# Nanobody substitutions at the surface of a FecR domain-containing protein

The surface covered by the binder consisted of strands and adjoining loops on a FecR protein domain-containing protein from Bacillales, whose sequence here may represent a single domain. The binder was a nanobody of 121 residues. All structures and binding outcomes below were computed, and none was measured.

Target sequence: MAKLSKSGAFHFTTSGTKALFVVPKGVDGTIAISNNSNKAFVLLLNGAITISVKPYTIARIGTLSGGFSTRVAIRTRGAVNGAFIFQQT

Starting nanobody: QVQLQESGGGVVGPGGSLRLACAFSGRSGSIHYMAWFRQTPGEERDFVAAIEAADGSTSYGDFVEGRFTITRDNAKNTVNLQMNFLKPEDTADYYCAALVRRSPGEYYFYWGQGTQVTVSS

This is the structural model for those sequences.
């Protein structure tokens, strides 16, 4: 089977928590999230683990151990845009 | 290179208590978060608790209902989960996790192998 890959762009205009994608249970891989806007947002993993993503920067998560799904979201204070890539390793 | 080792699981009766521990070892960058998740057969892992390394902020899954407490021992580089008032529904494999910052904007997520908690009459 080909390895799982997901990518997309996002543009959110309102504050709040916005779901991006889910990494399925048993799938290891890497995540990159770019902030292509002039405001920071928070990358949120499984509702609990947060990473601040500064304007015009990229956050990378290089290892996802494959024992459960990972829900990937961002929390915003107003309009933000960017892109994400997940690639199974 | 980075390893997490859980301990403290076991068998206990309803209403009982257990204390889980997770030790972080190996070469690493800065720990950003340490957390506990649990999993029952056939279900997705549920978030149990997390603690942010920088300021000690904690968070818990809704099902915890004040019964569990996550703490960090900075000197020993460990995280503990005190579990009180255990119910049969808490029976699961409990996994420790760490989010490690290696450099600005670059993070790695590591999992332990789990420790079984069984709550039975």
């Amino acid at each position: 089977m080909a390895k799982l890959s997901k990518s997309g762009a996002f543009h959110f205009t309102t504050s709040g928590t916005k779901a991006l994608f889910v990494v399925p249970k048993g799938v290891d891989g890497t995540i990159a999230i770019s902030n292509n806007s002039n405001k920071a947002f928070v990358l949120l993993l499984n509702g609990a683990i947060t990473i601040s993503v500064k304007p015009y920067t990229i956050a990378r998560i290089g290892t996802l151990s494959g024992g459960f799904s990972t829900r990937v979201a961002i929390r915003t204070r107003g309009a933000v845009n960017g892109a994400f890539i997940f690639q199974q390793t | 290179q980075v390893q997490l080792q859980e301990s403290g699981g076991g068998v206990v009766g309803p209403g009982g208590s257990l204390r889980l521990a997770c030790a972080f070892s190996g070469r690493s960058g800065s720990i950003h978060y340490m957390a506990w998740f649990r999993q029952t057969p056939g279900e997705e892992r549920d978030f149990v608790a997390a603690i942010e390394a920088a300021d000690g902020s904690t968070s818990y899954g809704d099902f915890v209902e004040g019964r569990f407490t996550i703490t960090r021992d900075n000197a020993k580089n460990t995280v503990n989960l005190q579990m009180n008032f255990l119910k049969p529904e808490d029976t699961a494999d409990y996994y420790c996790a760490a989010l490690v910052r290696r450099s600005p904007g670059e993070y790695y997520f590591y999992w332990g192998q789990g420790t079984q908690v069984t709550v039975s009459s």

Residues are numbered sequentially along each chain, without an antibody numbering scheme, and belong to the binder unless assigned to the target.

Initially, the binder's third complementarity-determining loop (CDR3) formed backbone hydrogen bonds with target Arg60, Gly62 and Thr63, and laid side chains against target Leu45, Ile49 and Ile51. His32 and Tyr33 of CDR1 hydrogen-bonded to target Thr50, while framework residues covered the loop around target Phe68. In each round, a script made substitutions in the incumbent, the best design so far.

## Round 1: phenylalanine in place of Leu99

Taken alone, this substitution was predicted to leave binding about as tight as the incumbent's. In CDR3, Leu99 had rested on target Ile49 and Ile51, and the larger ring also reached target Leu45 and Ile61. The broader hydrophobic contact brought no clear benefit here, and the starting design stayed.

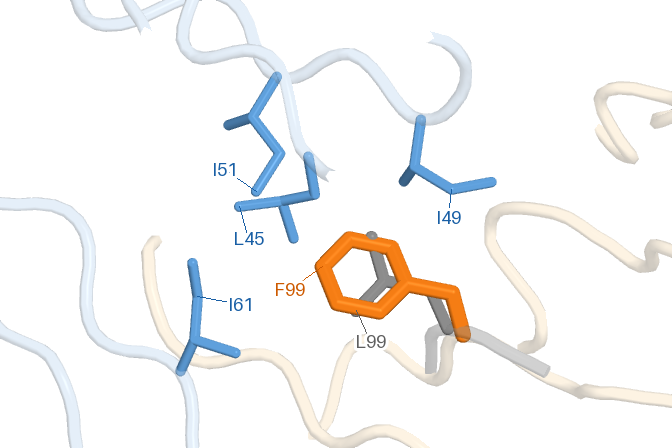
Phenylalanine in place of Leu99 beside target Leu45, Ile49, Ile51 and Ile61, with the old side chain gray, the new one orange and target residues blue. Here and below, any dashes link polar atoms that lie close in one sampled model; the text follows the consensus of the predictions, so the two can differ.

## Round 2: tryptophan in place of Tyr108 and valine in place of Phe109

For this CDR3 variant, computed affinity roughly matched the incumbent's. Tryptophan lay on target Gly62, as tyrosine had. Valine gave up the packing against target Leu45 and Ile49, and its backbone bonded to target Gly62 instead of Thr63. Elsewhere, CDR1 lost its hold on target Thr50, while framework Phe37 gained packing and Glu44 formed a salt bridge with target Arg71. These changes may have offset one another, and neither substitution was kept.

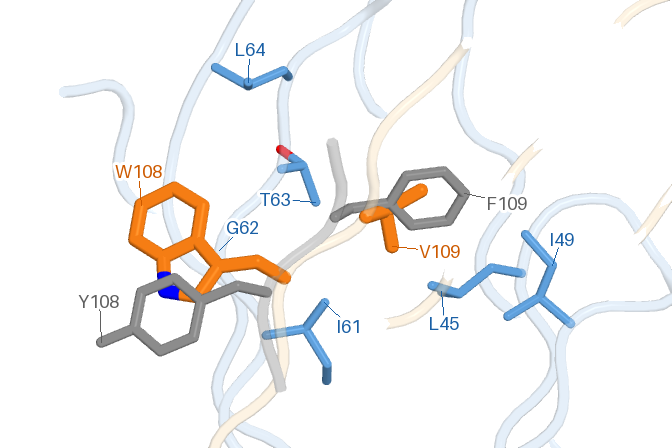
Tryptophan in place of Tyr108 and valine in place of Phe109, with target Leu45, Ile49, Gly62 and Thr63.

## Round 3: threonine in place of Tyr107 and phenylalanine in place of Tyr108

If tested, this pair would be expected to fall far behind the incumbent, which was retained. Tyr107 had covered target Ile51 while its backbone paired with target Arg60 and Gly62. The variant could not be placed reliably on the target, so its contacts offered no explanation and neither substitution could be singled out.

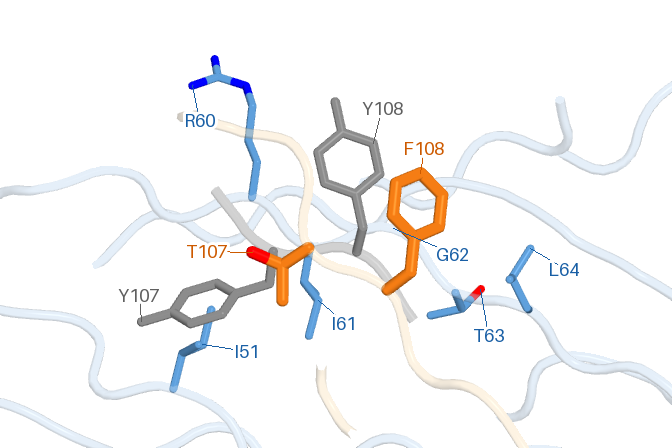
Threonine in place of Tyr107 and phenylalanine in place of Tyr108, with target Ile51, Arg60 and Gly62.

## Round 4: serine in place of Tyr108 and leucine in place of Phe109

Swapping in this pair gave a stronger predicted binder, which became the incumbent. The pose shifted, and serine only grazed target Thr63 where tyrosine had lain on target Gly62. Leucine kept the backbone bond to target Thr63 and the contact with Ile49, exchanging target Leu45 for Leu64. The CDR1 and framework changes repeated those of round 2, so the advantage more plausibly arose from the fit of CDR3.

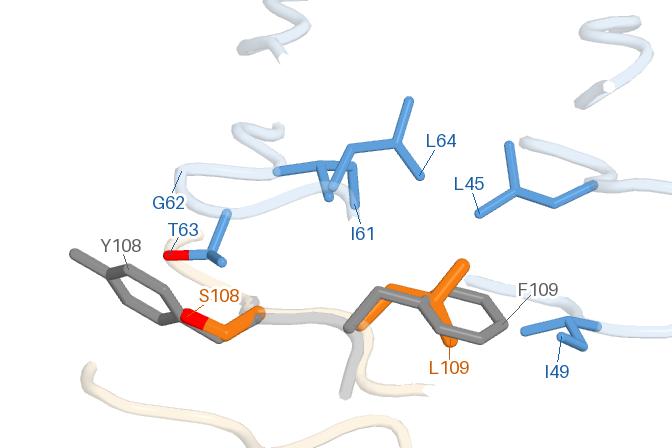
Serine in place of Tyr108 and leucine in place of Phe109, with target Leu45, Ile49, Gly62, Thr63 and Leu64.

## Round 5: methionine in place of Tyr107

On its own, methionine was predicted to bind less tightly than the incumbent, and it was discarded. It preserved the backbone bonds to target Arg60 and Gly62 and the contact with Ile61, but no longer covered target Ile51. A flexible chain was probably a poor replacement for a broad ring on this hydrophobic surface.

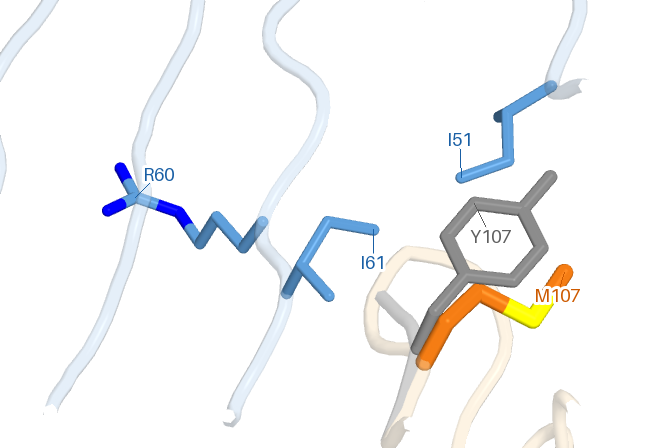
Methionine in place of Tyr107, with target Ile51, Arg60 and Ile61.

## Round 6: arginine in place of Glu52, glycine in place of Ala53 and phenylalanine in place of Leu99

Modelled affinity rose greatly for this variant, and all three substitutions were carried forward. Phe99 again extended the packing to target Leu45 and Ile61. In CDR2, where neither original residue had made steady contact, Arg52 brushed target Thr50 and Gly53 stayed clear. CDR1 regained its hydrogen bonds to target Thr50 and Phe37 returned to target Phe68, although the Glu44 salt bridge disappeared. Since Phe99 alone had been neutral in round 1, the gain may have depended on the CDR2 changes or the remodelled CDR3.

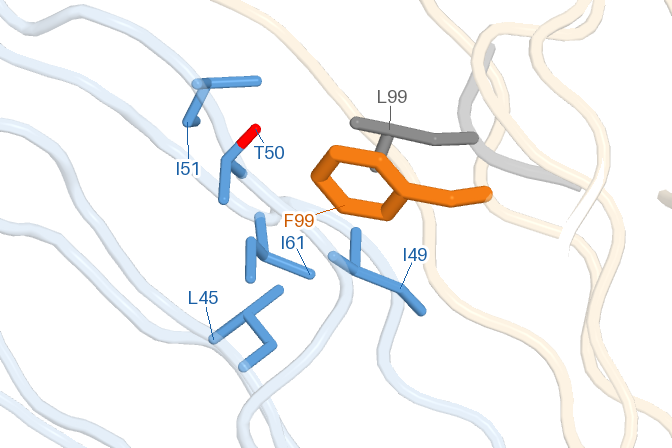
Phenylalanine in place of Leu99, with target Leu45, Ile49, Thr50, Ile51 and Ile61.

## Round 7: valine in place of Tyr33, leucine in place of Phe99 and phenylalanine in place of Leu109

In a test, this combination would be expected to trail the incumbent, and it was dropped. Valine still touched target Ile49 but lacked the hydroxyl to bond with target Thr50. Leu99 withdrew from target Leu45 and Ile61, while Phe109 added packing on target Leu45 and Ile49. Moving the ring from position 99 to 109 apparently did not offset the losses, which included the His32 hydrogen bond.

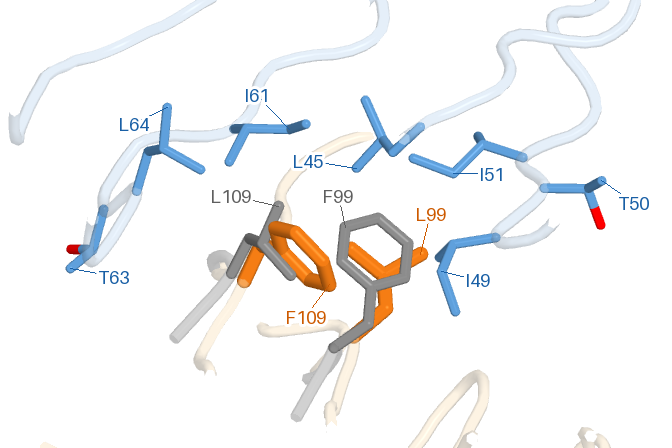
Leucine in place of Phe99 and phenylalanine in place of Leu109, with target Leu45, Ile49, Ile51, Ile61 and Leu64.

## Round 8: tryptophan in place of Glu106, and tyrosine in place of both Ser108 and Leu109

Introducing these aromatic residues into CDR3 left a far weaker predicted binder, and the incumbent stood. Trp106 packed against target Arg60, which glutamate had only skimmed, and Tyr108 spread over target Gly62 and Thr63. Tyr109 reached target Leu45 but lost target Leu64 and the backbone bond to Ser65. Tyr110 and framework residues Tyr95 and Trp111 also lost contacts, suggesting that the added bulk unsettled the surrounding interface.

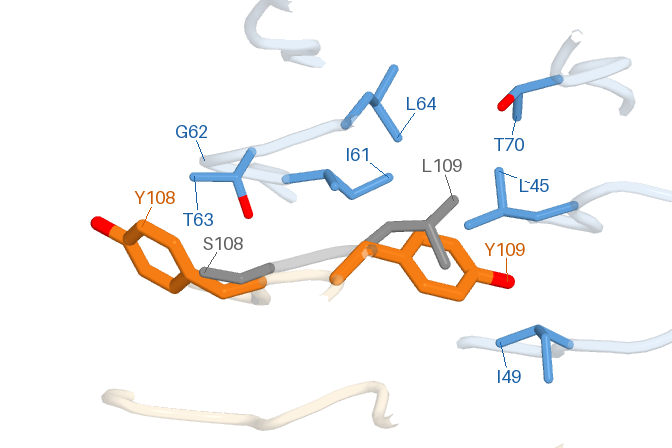
Tyrosine in place of both Ser108 and Leu109, with target Leu45, Gly62, Thr63 and Leu64.

## Round 9: tyrosine in place of His32, isoleucine in place of Phe99 and aspartate in place of Glu106

Taken together, these substitutions were predicted to bind far less tightly than the incumbent, and none was kept. Tyr32 exchanged histidine's bond to the target Thr50 backbone for one to target Ser52, and packed on target Ile51. Asp106, like glutamate, scarcely met target Arg60. Ile99 fell short of target Leu45 and Ile61, a plausible cost, although Tyr33 also lost its bond to target Thr50.

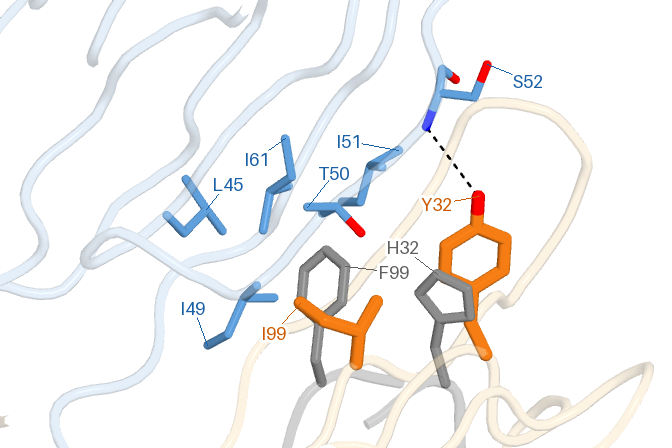
Tyrosine in place of His32 and isoleucine in place of Phe99, with target Leu45, Thr50, Ile51, Ser52 and Ile61.

## Round 10: leucine in place of Phe99, glutamate in place of Arg101 and tyrosine in place of Leu109

This variant's computed affinity decreased, leaving the incumbent unchanged. Leu99 again missed target Leu45 and Ile61, and neither residue at CDR3 position 101 made steady contact. Tyr109 kept the backbone bonds, added packing on target Leu45, Ile49 and Thr70, and hydrogen-bonded to target Asn46. Meanwhile Trp111 lost contacts with target Gly67 and Thr70, so the new ring may have gained partly at its neighbor's expense.

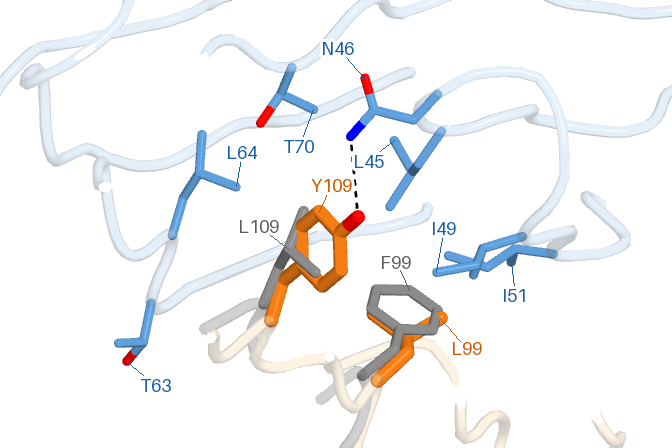
Leucine in place of Phe99 and tyrosine in place of Leu109, with target Leu45, Asn46, Ile49, Leu64 and Thr70.

## Round 11: tyrosine in place of Ser108

Were this reversion tested, it would be expected to finish far behind the incumbent, so serine stayed. Tyrosine lay on target Gly62 rather than Thr63. The neighboring Leu109 switched its backbone bond from target Thr63 to Gly62 and lost target Leu64. This isolated change suggested that a large ring at position 108 pulled the backbone pairing out of register, and that serine had contributed in round 4.

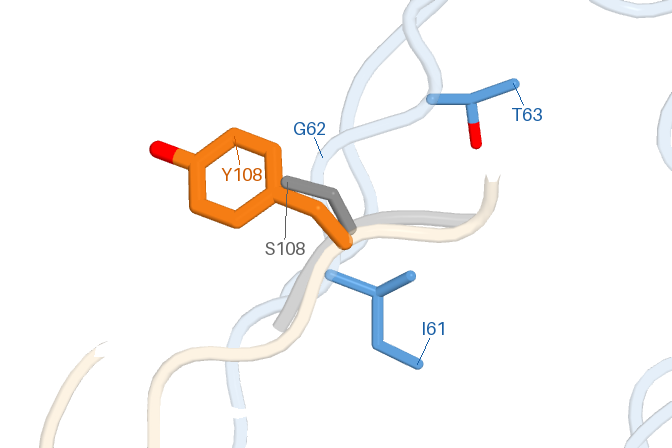
Tyrosine in place of Ser108, with target Ile61, Gly62 and Thr63.

## Round 12: leucine in place of His32

Swapping in leucine produced a stronger predicted binder and a new incumbent. Histidine's hydrogen bond to the target Thr50 backbone was lost, and leucine made only glancing contact with target Ile51. Tyr33, however, gained a bond to that same backbone. The benefit may therefore have been indirect, through better positioning of the adjacent tyrosine.

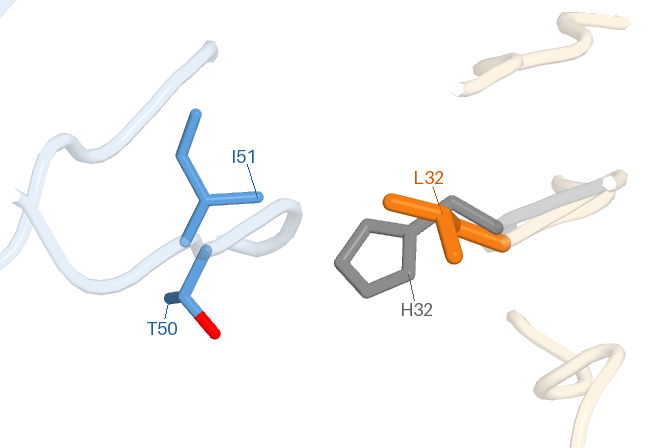
Leucine in place of His32, with target Thr50 and Ile51.

## Round 13: tyrosine in place of Phe99 and phenylalanine in place of Tyr107

The variant carrying this pair was predicted to bind far less tightly than the incumbent and was set aside. Both original rings had rested on target Ile51, but no dependable arrangement emerged for the new complex. Burying a hydroxyl at position 99 among hydrophobic residues could have been costly, as could removing one at 107; the round did not distinguish them.

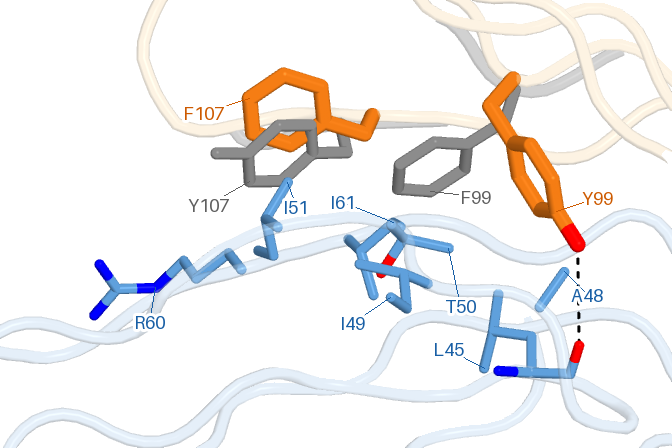
Tyrosine in place of Phe99 and phenylalanine in place of Tyr107, with target Leu45, Ile49, Ile51 and Ile61.

## Round 14: arginine in place of Tyr107

With arginine, modelled affinity fell steeply, and tyrosine was retained. Arginine still reached target Ile51, but both it and Gly105 lost their backbone bonds to target Arg60, and Phe99 slipped off target Leu45. A flexible, positively charged chain near the target's own arginine probably disturbed the pairing. Together with round 5, this suggested that tyrosine both covered the surface and steadied the loop.

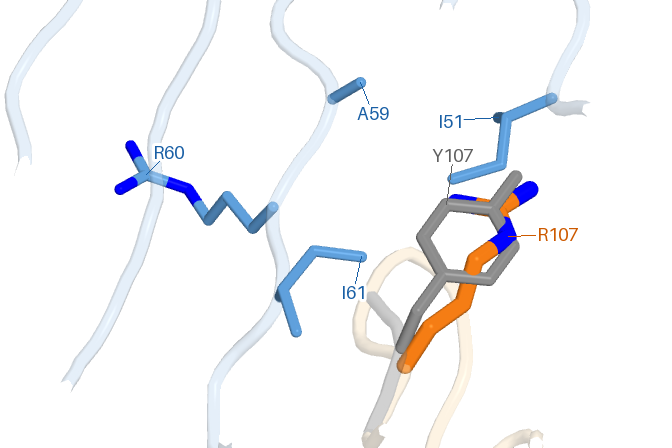
Arginine in place of Tyr107, with target Ile51, Arg60 and Ile61.

## Round 15: histidine in place of Ser108

If tested, histidine would be expected to come out about level with the incumbent, which remained in place. Serine had lightly touched target Ile61 and Thr63, whereas histidine packed on target Gly62 and Thr63 and hydrogen-bonded to the latter's backbone and side chain. The position thus seemed to tolerate a modest polar ring, though the added bonds gave no evident advantage.

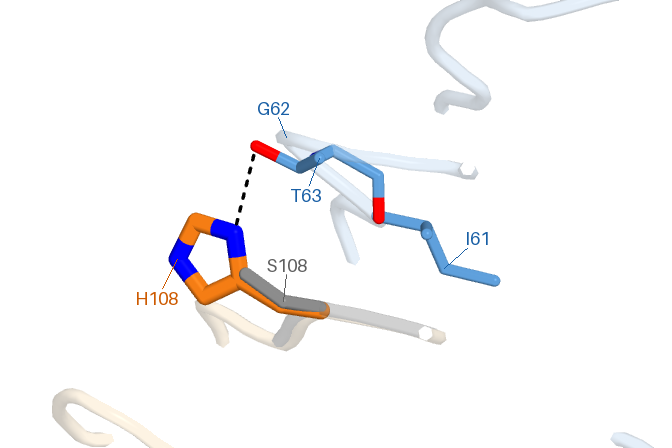
Histidine in place of Ser108, with target Ile61, Gly62 and Thr63.

## Round 16: proline in place of Arg102, valine in place of Tyr107 and threonine in place of Tyr110

Making these CDR3 substitutions left a much weaker predicted binder, and none was adopted. Arg102 had grazed target Thr63, Tyr110 had packed against it, and Tyr107 had covered target Ile51. The new complex was too uncertain for its contacts to be read. Losing Tyr107 was a plausible cause, but proline could also have distorted the loop.

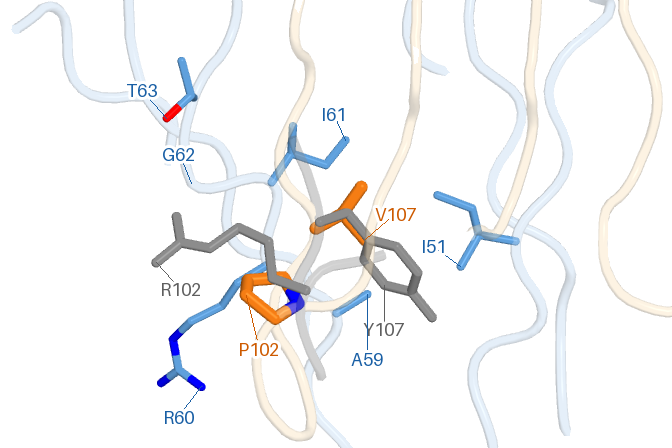
Proline in place of Arg102 and valine in place of Tyr107, with target Ile51, Arg60, Gly62 and Thr63.

## Round 17: tryptophan in place of Phe99, glycine in place of Ser108 and isoleucine in place of Leu109

As a set, these substitutions were predicted to bind far less tightly than the incumbent and were rejected. Tryptophan kept target Leu45 and Ile49 but lost Ile51 and Ile61, perhaps being too large to seat as phenylalanine had. Glycine made the same faint contacts as serine but may have loosened the backbone. Ile109 retained its backbone bonds and target Leu64, trading target Thr70 for Leu45 and Ile61. A salt bridge between framework Asp46 and target Arg71 also disappeared.

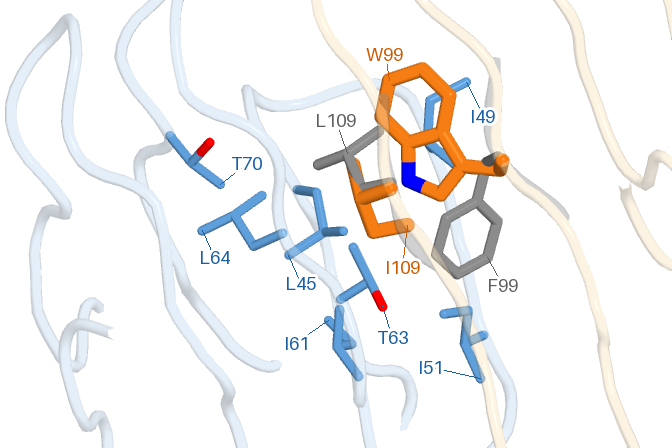
Tryptophan in place of Phe99 and isoleucine in place of Leu109, with target Leu45, Ile49, Ile51, Ile61, Leu64 and Thr70.

## The final design and what the target favored

The best design was that of round 12, carrying Leu32, Arg52, Gly53, Phe99, Ser108 and Leu109. It was predicted to bind far better than the start, with a confidently modelled interface.

Final nanobody: QVQLQESGGGVVGPGGSLRLACAFSGRSGSILYMAWFRQTPGEERDFVAAIRGADGSTSYGDFVEGRFTITRDNAKNTVNLQMNFLKPEDTADYYCAAFVRRSPGEYSLYWGQGTQVTVSS

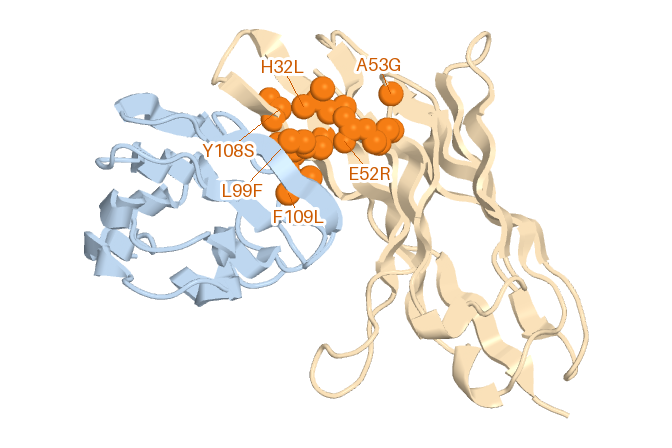
The final complex, with the target pale blue, the binder pale orange and side chains that differ from the start as orange spheres.

The predictions favored a CDR3 whose backbone paired with target Arg60, Gly62, Thr63 and Ser65 through Gly105, Tyr107 and Leu109. Beside this pairing, they favored phenylalanine at position 99, spanning target Leu45, Ile49, Ile51 and Ile61, and tyrosine at 107, covering target Ile51. Serine or histidine suited position 108, and leucine at 109 met target Leu64 and Thr70.

In CDR1, the favored arrangement placed leucine at 32 beside a Tyr33 that hydrogen-bonded to target Thr50. Arg52 and Gly53 belonged to a large predicted gain but were never assessed separately. Framework Phe37, Tyr95 and Trp111 covered target Phe68, while salt bridges joined Glu106 to target Arg60 and Asp46 to target Arg71.

The predictions argued most directly against methionine or arginine at 107 and tyrosine at 108. Replacements for Phe99 and rings reintroduced at 109 also fared poorly, though only in combinations. Overall, they favored side chains that filled the hydrophobic patch while preserving the backbone pairing, and additional contacts alone were no assurance of tighter predicted binding.